# Redesigning a minibinder against a transcriptional repressor, one variant at a time

The target is a transcriptional repressor from Bacillota.

Target sequence: MVLELSNDVLEKLEEQNIRLTRRRKAILRALAQEPENHLSAEDIYLKIKQDDDKIGLATVYRTLDLFAQANIIHTVDFGDGCRRFELVSDTTPHYHHHLLCLSCKNITEFAQDLLEDLEHQIEDSTGFCITNHSLRFYGYCHDCQEKE

Starting binder sequence: SNYEYDNYVEAYRDSDGDTYYIQFYRYEGRWYSDYWTEEDLEELADEIEEVVEDDDGITVYIFRDYQ

No experiment has checked any of what follows: the structures and the effects of the mutations alike are predictions from computer models.

## 1. W31->L

The first variant replaced a tryptophan on the binder's third strand with leucine, W31->L. It came out far ahead of the starting design in the prediction and became the current lead, so L31 was carried forward. Neither W31 nor L31 had a steady contact with the target. The modelled changes lay elsewhere: the binder's Q23 now packed on the target's A58, R64 hydrogen-bonded to the target's Q69, and W36 gave up packing on the target's R62 for a hydrogen bond to T59. Leucine is much smaller than tryptophan, which may have let neighbouring parts of the binder settle differently, but the contacts alone don't explain so large a gain.

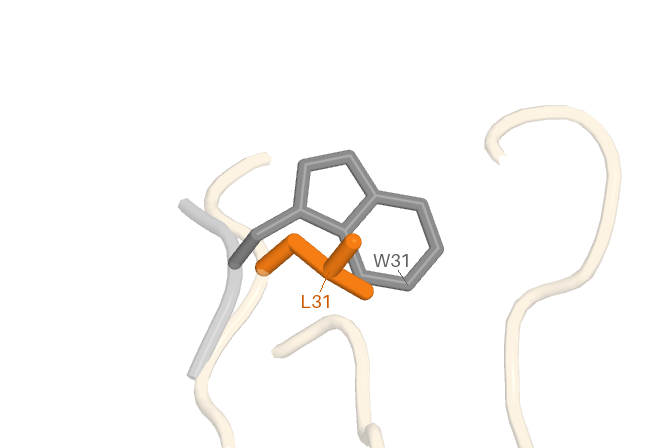
Close-up of W31->L, with the old side chain in gray and the new one in orange; any target residues would be blue, but none is close enough to be drawn. Only one of the repeated predictions is pictured each time, with dashes for its possible hydrogen bonds; the text counts only contacts that most of the models share.

## 2. Y32->H, F63->M and Y66->N

This variant carried three mutations: Y32->H on strand 3, F63->M on strand 5 and Y66->N in the loop near the binder's end. It came out far behind in the prediction, and the lead did not change. In the lead, Y32 packed on the target's A58 and Y61, while F63 only grazed R62. Y66 did more, packing on the target's R62, D65 and L66, with a hydrogen bond to R62 and another from its backbone to Q69. The model found no dependable way to dock the variant, so the new contacts can't be read. One likely factor is that asparagine is too small to replace the broad aromatic surface of Y66, though the three mutations were never separated.

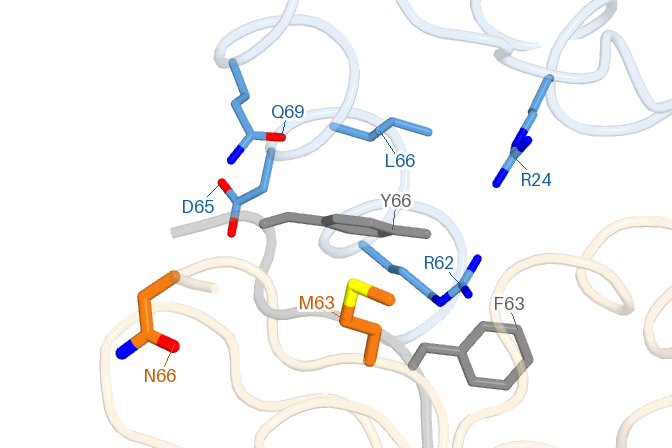
Close-up of Y66->N and F63->M, laid onto the earlier design's pose, with the target's R24, R62, D65, L66 and Q69.

## 3. E28->P, D34->H and E43->I

Three acidic residues changed together here: E28->P in a loop, D34->H on strand 3 and E43->I on helix 1. The variant came out far behind the current lead in the prediction and was dropped. In the lead, E28 formed a salt bridge with the target's R83. D34 packed on G56, and its side chain hydrogen-bonded to the backbone of G56 and to T59. E43 packed on T21, and its backbone hydrogen-bonded to R19. With the mutations in place, the predicted docking became too uncertain to interpret. Proline carries no charge and could not have kept the salt bridge with R83, which may be part of the loss, but its share can't be told from the others'.

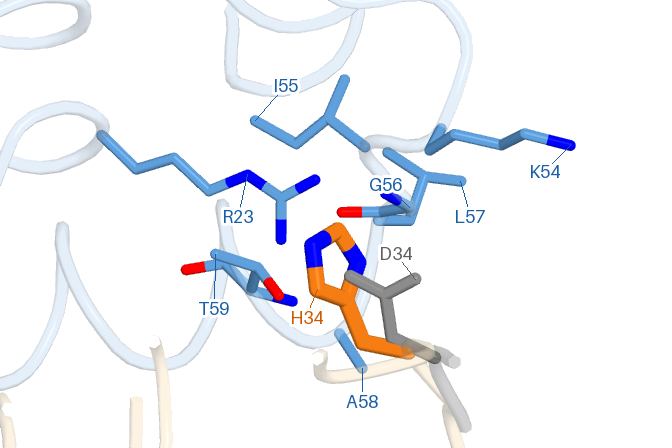
Close-up of D34->H, laid onto the earlier design's pose, with the target's R23, K54, I55, G56, L57, A58 and T59.

## 4. Y25->R, L44->F and E47->Q

The next variant combined Y25->R on strand 2 with L44->F and E47->Q, both on helix 1. In the prediction it came out far behind, leaving the lead as it was. Y25 had packed on the target's Y61, R62 and D65 and hydrogen-bonded to D65. L44 had packed on T21, and E47 had held a salt bridge with R24. No trustworthy binding pose emerged for the variant. Glutamine is neutral, so it could not have kept the charge pairing with R24. That may have contributed, but the result belongs to all three mutations together.

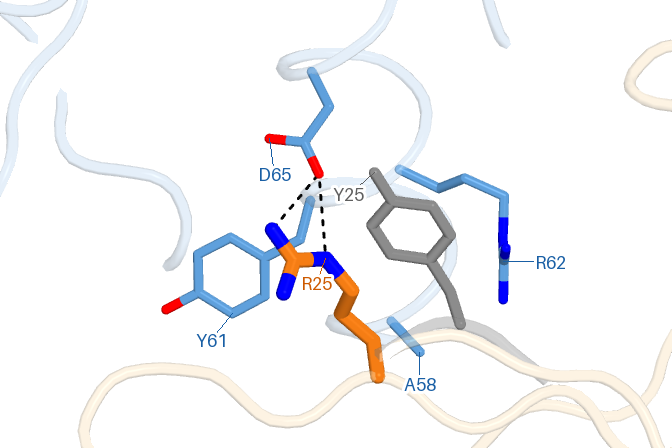
Close-up of Y25->R with the target's A58, Y61, R62 and D65.

## 5. Q23->N and D34->Y

Here Q23->N, on strand 2, was paired with D34->Y, on strand 3. The pair came out far behind the current lead in the prediction, and neither mutation was kept. Q23 had packed on the target's A58. D34 had packed on G56 and hydrogen-bonded to both the backbone of G56 and T59. Once again the model could not place the binder with any certainty. Tyrosine is far bulkier than aspartate and has no negative charge, so it probably fitted poorly where D34 had sat close to G56. Q23->N may have played a part too.

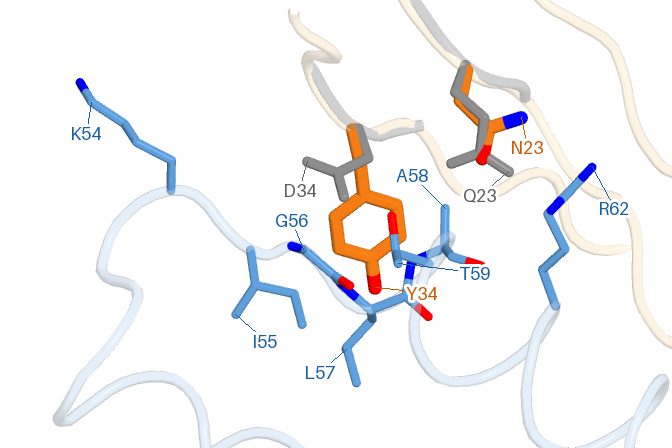
Close-up of D34->Y and Q23->N, laid onto the earlier design's pose, with the target's K54, I55, G56, L57, A58, T59 and R62.

## 6. Y25->L and L44->F

This variant returned to two positions already tried, with Y25->L on strand 2 and L44->F on helix 1. It came out far behind in the prediction, so Y25 and L44 stayed in the lead. Y25 was the busier residue, packing on the target's Y61, R62 and D65 and hydrogen-bonding to D65, whereas L44 packed only on T21. The variant's pose was too unsure to show what replaced those contacts. Leucine, like the arginine tried earlier, has neither tyrosine's aromatic ring nor its hydroxyl, a plausible reason for the drop. L44->F was present in both variants, however, so the blame can't be assigned firmly.

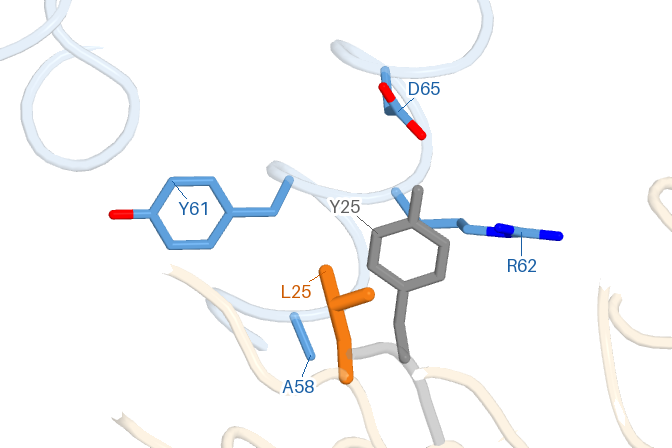
Close-up of Y25->L with the target's A58, Y61, R62 and D65.

## 7. L41->F and Q67->T

Two mutations came together: L41->F on helix 1 and Q67->T at the binder's last residue. The variant came out ahead of the current lead in the prediction and took its place, carrying F41 and T67 forward. Position 41 had no steady contact with the target before or after. Q67 had lightly touched the target's D65, and T67 lightly touched D65 and Q69. These small changes don't explain the gain, and which mutation mattered is unknown.

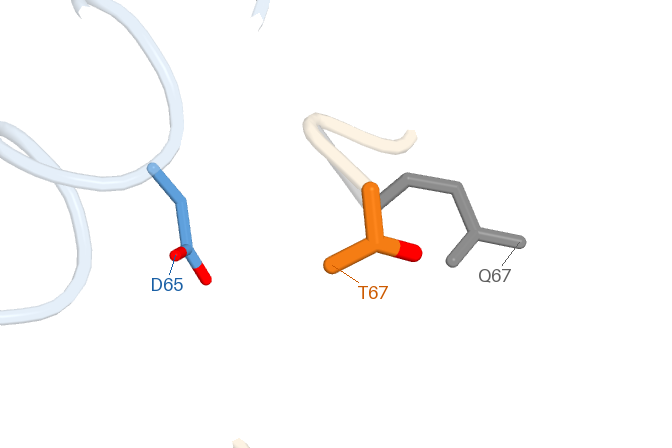
Close-up of Q67->T with the target's D65.

## 8. D46->E

A single mutation on helix 1, D46->E, swapped one acid for a slightly longer one. The variant came out level with the current lead in the prediction, and D46 was kept. D46 had formed a salt bridge with the target's R19, while E46 had no steady contact. Glutamate keeps the negative charge, so some general attraction to R19 may have survived the loss of the direct pairing.

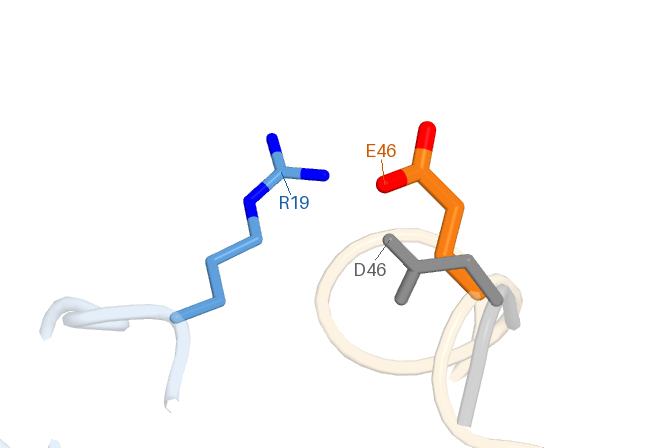
Close-up of D46->E with the target's R19.

## 9. Y27->M, D65->S and Y66->D

This variant joined Y27->M on strand 2 to two neighbouring loop mutations, D65->S and Y66->D. It came out far behind in the prediction, and the lead stood. This time the new contacts could be read. Y27 had packed on the target's Y61, D65 and R83 and hydrogen-bonded to R83; M27 packed only on Y61. The binder's D65 had made a backbone hydrogen bond to the target's Q69, which S65 lacked. Y66 had packed on R62, D65 and L66, but D66 merely brushed R62, L66 and Q69. Hydrogen bonds from the binder's N7 to R62 and from R64 to Q69 also vanished. Aspartate is small and has no aromatic ring, which probably explains the lost packing at position 66, though the overall drop belongs to the trio.

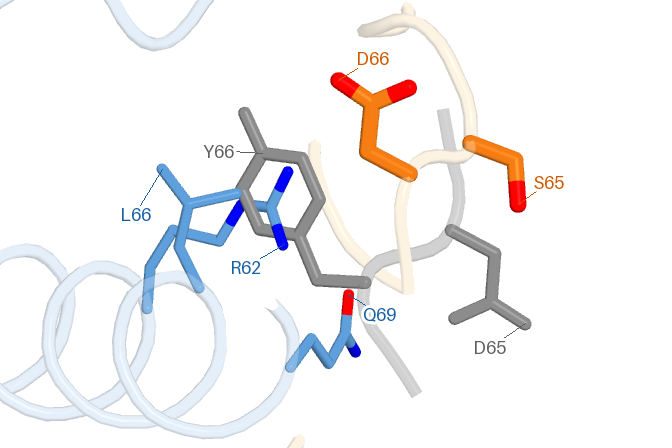
Close-up of Y66->D and D65->S, with the old binder laid onto the new pose, and the target's R62, L66 and Q69.

## 10. E43->R

One mutation on helix 1, E43->R, reversed the charge of a side chain. The variant came out far behind the current lead in the prediction, so E43 remained. E43 had packed on the target's T21, with a hydrogen bond from its backbone to R19. The arginine variant gave no clear docked arrangement. The likely reason is charge: the target has R19 and R22 close by, and a third positive group would be repelled.

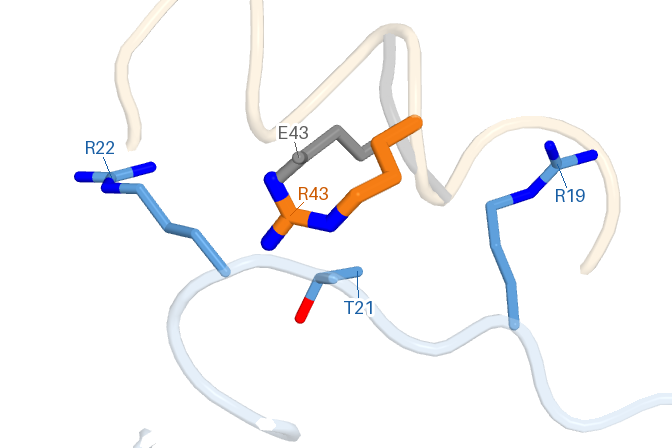
Close-up of E43->R, laid onto the earlier design's pose, with the target's R19, T21 and R22.

## 11. Y27->H

Y27->H tested position 27, on strand 2, by itself. The variant came out behind in the prediction, by a plain margin rather than a large one, and Y27 stayed. Y27 had packed on the target's Y61, D65 and R83 and hydrogen-bonded to R83. H27 still packed on Y61 and gained a hydrogen bond to D65, but it lost R83 altogether. The backbone hydrogen bond from the binder's Y66 to the target's Q69 went as well. Histidine is smaller than tyrosine, so it may not have covered as much of the target.

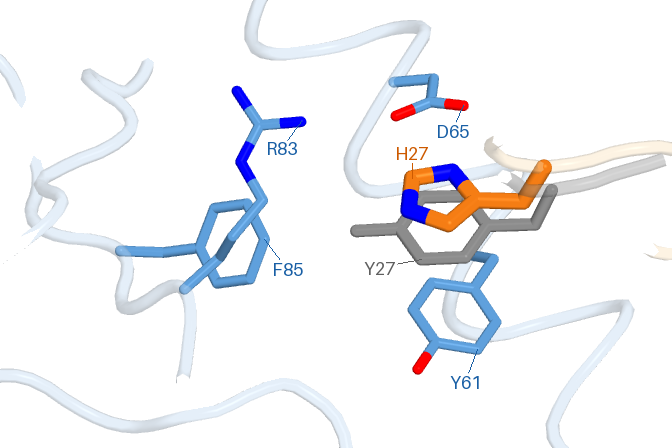
Close-up of Y27->H with the target's Y61, D65, R83 and F85.

## 12. Q23->L, E28->D and Y66->F

Three mutations were made at once: Q23->L on strand 2, E28->D in a loop and Y66->F in the loop near the binder's end. The variant came out ahead in the prediction and became the current lead, with all three carried forward. L23 lost Q23's hydrogen bond to the target's T59 but packed on R62 as well as A58. D28 kept the salt bridge with R83. F66 kept its packing on R62, D65 and L66 while losing both of Y66's hydrogen bonds. Nearby, the binder's D34 gained packing on A58 and hydrogen bonds to the backbones of A58 and T59. Leucine is nonpolar and so suits A58, which may have helped, but the gain can't be divided among the three.

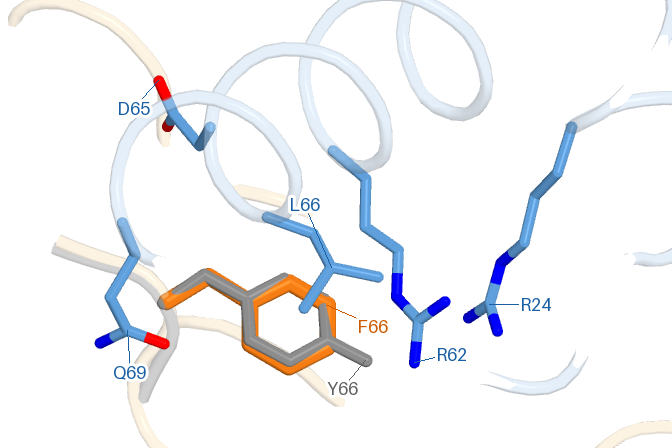
Close-up of Y66->F with the target's R24, R62, D65, L66 and Q69.

## 13. S33->V

S33->V placed a nonpolar side chain on strand 3, next to D34. The variant came out about even with the current lead in the prediction, and S33 was retained. Both S33 and V33 made only slight contact with the target's A58. The hydrogen bond from the binder's D34 to the backbone of A58 disappeared, with no clear cost. With so little contact at position 33 to begin with, a small change in polarity probably had little to act on.

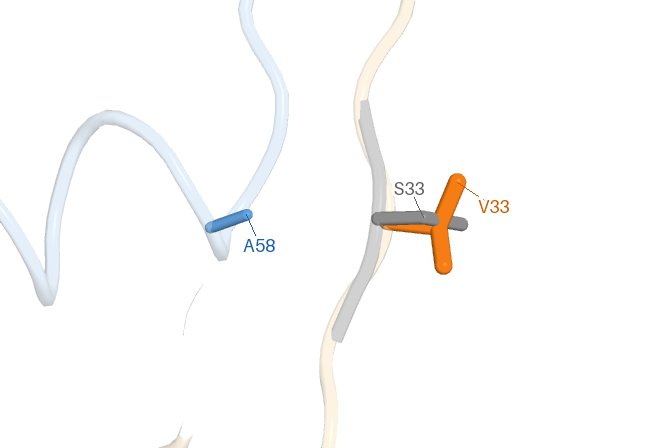
Close-up of S33->V with the target's A58.

## 14. E43->M

Position 43 on helix 1 was tested again, now with E43->M. The variant showed no real difference from the current lead in the prediction, so the lead kept E43. M43 still packed on the target's T21 but lost the backbone hydrogen bond to R19. The binder's D34 also lost its packing on A58 and its hydrogen bond to that residue's backbone. Methionine is uncharged, so unlike arginine it would not be repelled by the nearby target arginines, which fits the milder result.

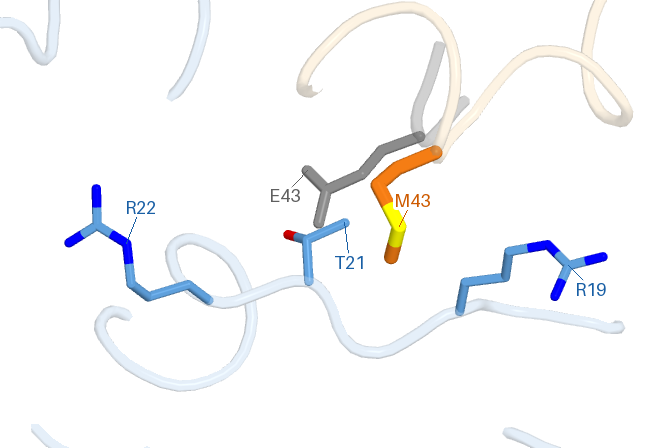
Close-up of E43->M with the target's R19, T21 and R22.

## 15. Y25->L, L44->V and F66->L

This variant made three side chains smaller: Y25->L on strand 2, L44->V on helix 1 and F66->L in the loop near the binder's end. It came out far behind in the prediction, and none was kept. L25 still packed on the target's Y61 and R62 but lost both its packing on D65 and its hydrogen bond to it. V44 only skimmed T21, R24 and R62, where L44 had packed on T21 and R24. L66 packed on the same three residues as F66, and the binder's W36 gained packing on R62. Leucine cannot hydrogen-bond through its side chain, so the lost link from position 25 to D65 is a reasonable suspect, though not an isolated one.

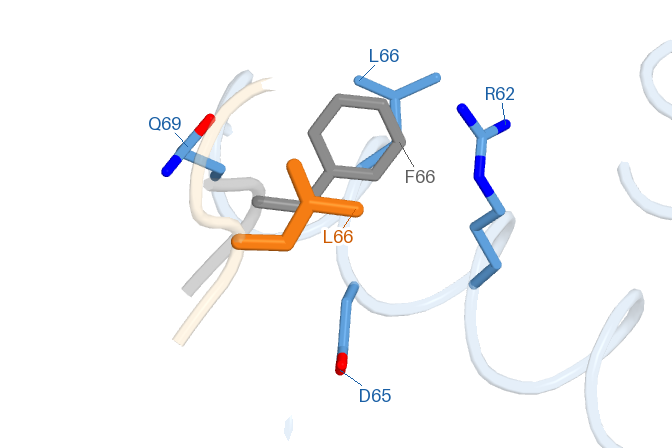
Close-up of F66->L with the target's R62, D65, L66 and Q69.

## 16. V9->A and L44->V

L44->V appeared again, this time with V9->A on strand 1. The pair came out level with the current lead in the prediction, and the lead was unchanged. Position 9 had no steady target contact with either side chain. V44 again touched the target's T21, R24 and R62 only lightly, while the binder's W36 gained packing on R62. Valine is smaller than leucine but still nonpolar, which may be why the swap was tolerated. The result also makes L44->V an unlikely sole cause of the previous variant's large drop.

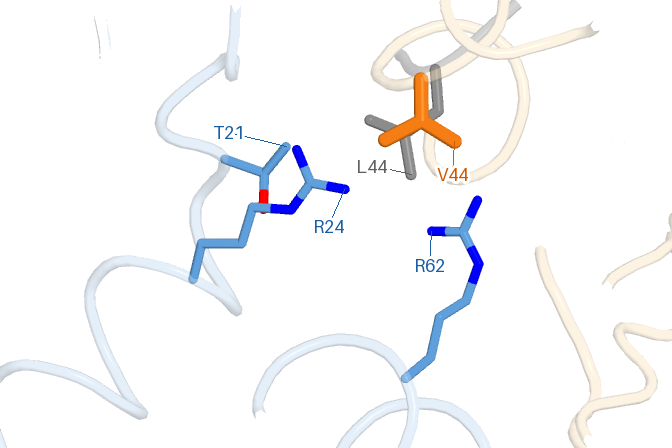
Close-up of L44->V with the target's T21, R24 and R62.

## 17. L23->Q and F66->H

Here L23->Q restored the original residue on strand 2, and F66->H put histidine in the loop near the binder's end. The variant came out far behind the current lead in the prediction and was set aside. Q23 only lightly touched the target's A58 and T59, and H66 had no steady contact, where F66 had packed on R62, D65 and L66. The binder's N7 lost its hydrogen bond to R62, and D34 lost its contacts with A58. New contacts, including Y25 on A58 and Y32 on L57, did not make up for this. Histidine is smaller and more polar than phenylalanine, so it probably suited that packing site less well. The two mutations were not tested apart.

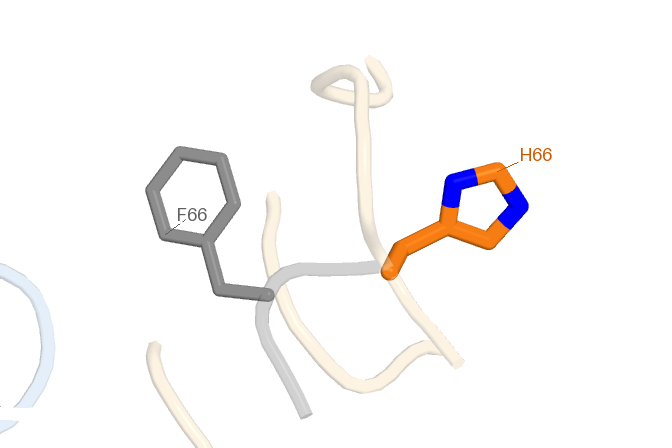
Close-up of F66->H, with the old binder laid onto the new pose; no target residue is close enough to be drawn.

## 18. E43->R

E43->R was repeated on helix 1, now in the newer lead. It came out far behind in the prediction, as it had in the earlier background, and E43 stayed. The lead's E43 packed on the target's T21 and made a backbone hydrogen bond to R19. The model again failed to settle on a convincing pose for the arginine variant. Repulsion from the target's nearby arginines remains the simplest explanation.

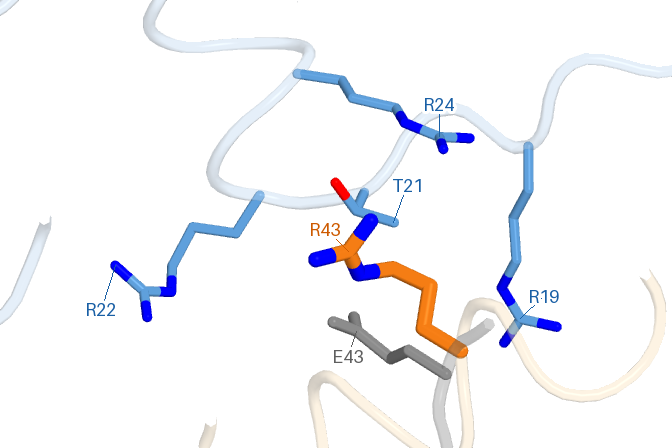
Close-up of E43->R, laid onto the earlier design's pose, with the target's R19, T21, R22 and R24.

## The best design

The best design overall was the lead set by variant 12. It carries Q23->L, E28->D, W31->L, L41->F, Y66->F and Q67->T, and came out far ahead of the starting design in the prediction.

Final binder sequence: SNYEYDNYVEAYRDSDGDTYYILFYRYDGRLYSDYWTEEDFEELADEIEEVVEDDDGITVYIFRDFT

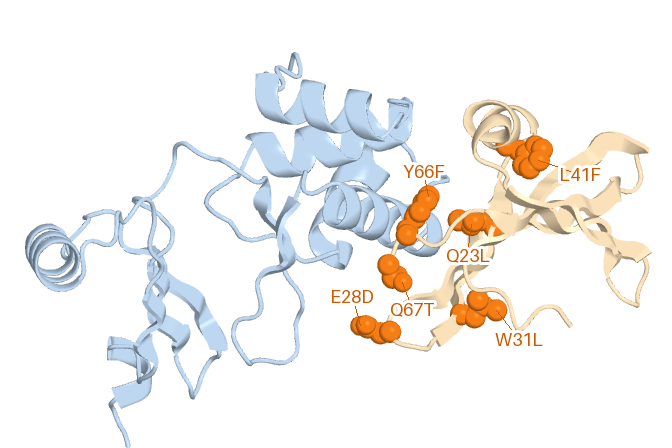
The whole final complex, with the target in pale blue, the binder in pale orange, and the side chains that differ from the start shown as orange spheres.

## What this target wants from a binder

The predictions favor aromatic side chains against the target's Y61, R62, D65 and L66. Tyrosine looks best at binder position 25: every variant that lost it fell far behind, though always alongside other mutations. Tyrosine is also favored at 27, where histidine alone did worse. At 66, phenylalanine belonged to the best design and tyrosine to earlier leads. Asparagine, aspartate, leucine and histidine all appeared there in variants that fell far behind, but never alone.

Acids suit the places where the binder meets arginines or exposed backbone. Position 28 should keep a negative charge facing the target's R83, and either acid formed that salt bridge. Aspartate at 34 reaches the G56 to T59 stretch, and both replacements came in variants that failed in the prediction. E47 pairs with R24, though its one replacement was also tested in company. Position 46 accepted either acid.

The clearest warning is at position 43: glutamate and methionine came out level, but arginine alone fell far behind in two different leads. Position 44 seems to need only a modest nonpolar side chain, leucine or valine. At 23, leucine came in with a favorable trio, but its own effect is unproven.

Finally, contacts are not the whole story. W31->L gave a large predicted gain without touching the target, so positions away from the interface deserve testing too. The predictions favor keeping the aromatic and acidic contacts, adding no positive charge near the target's R19 and R22, and testing mutations singly when the cause matters.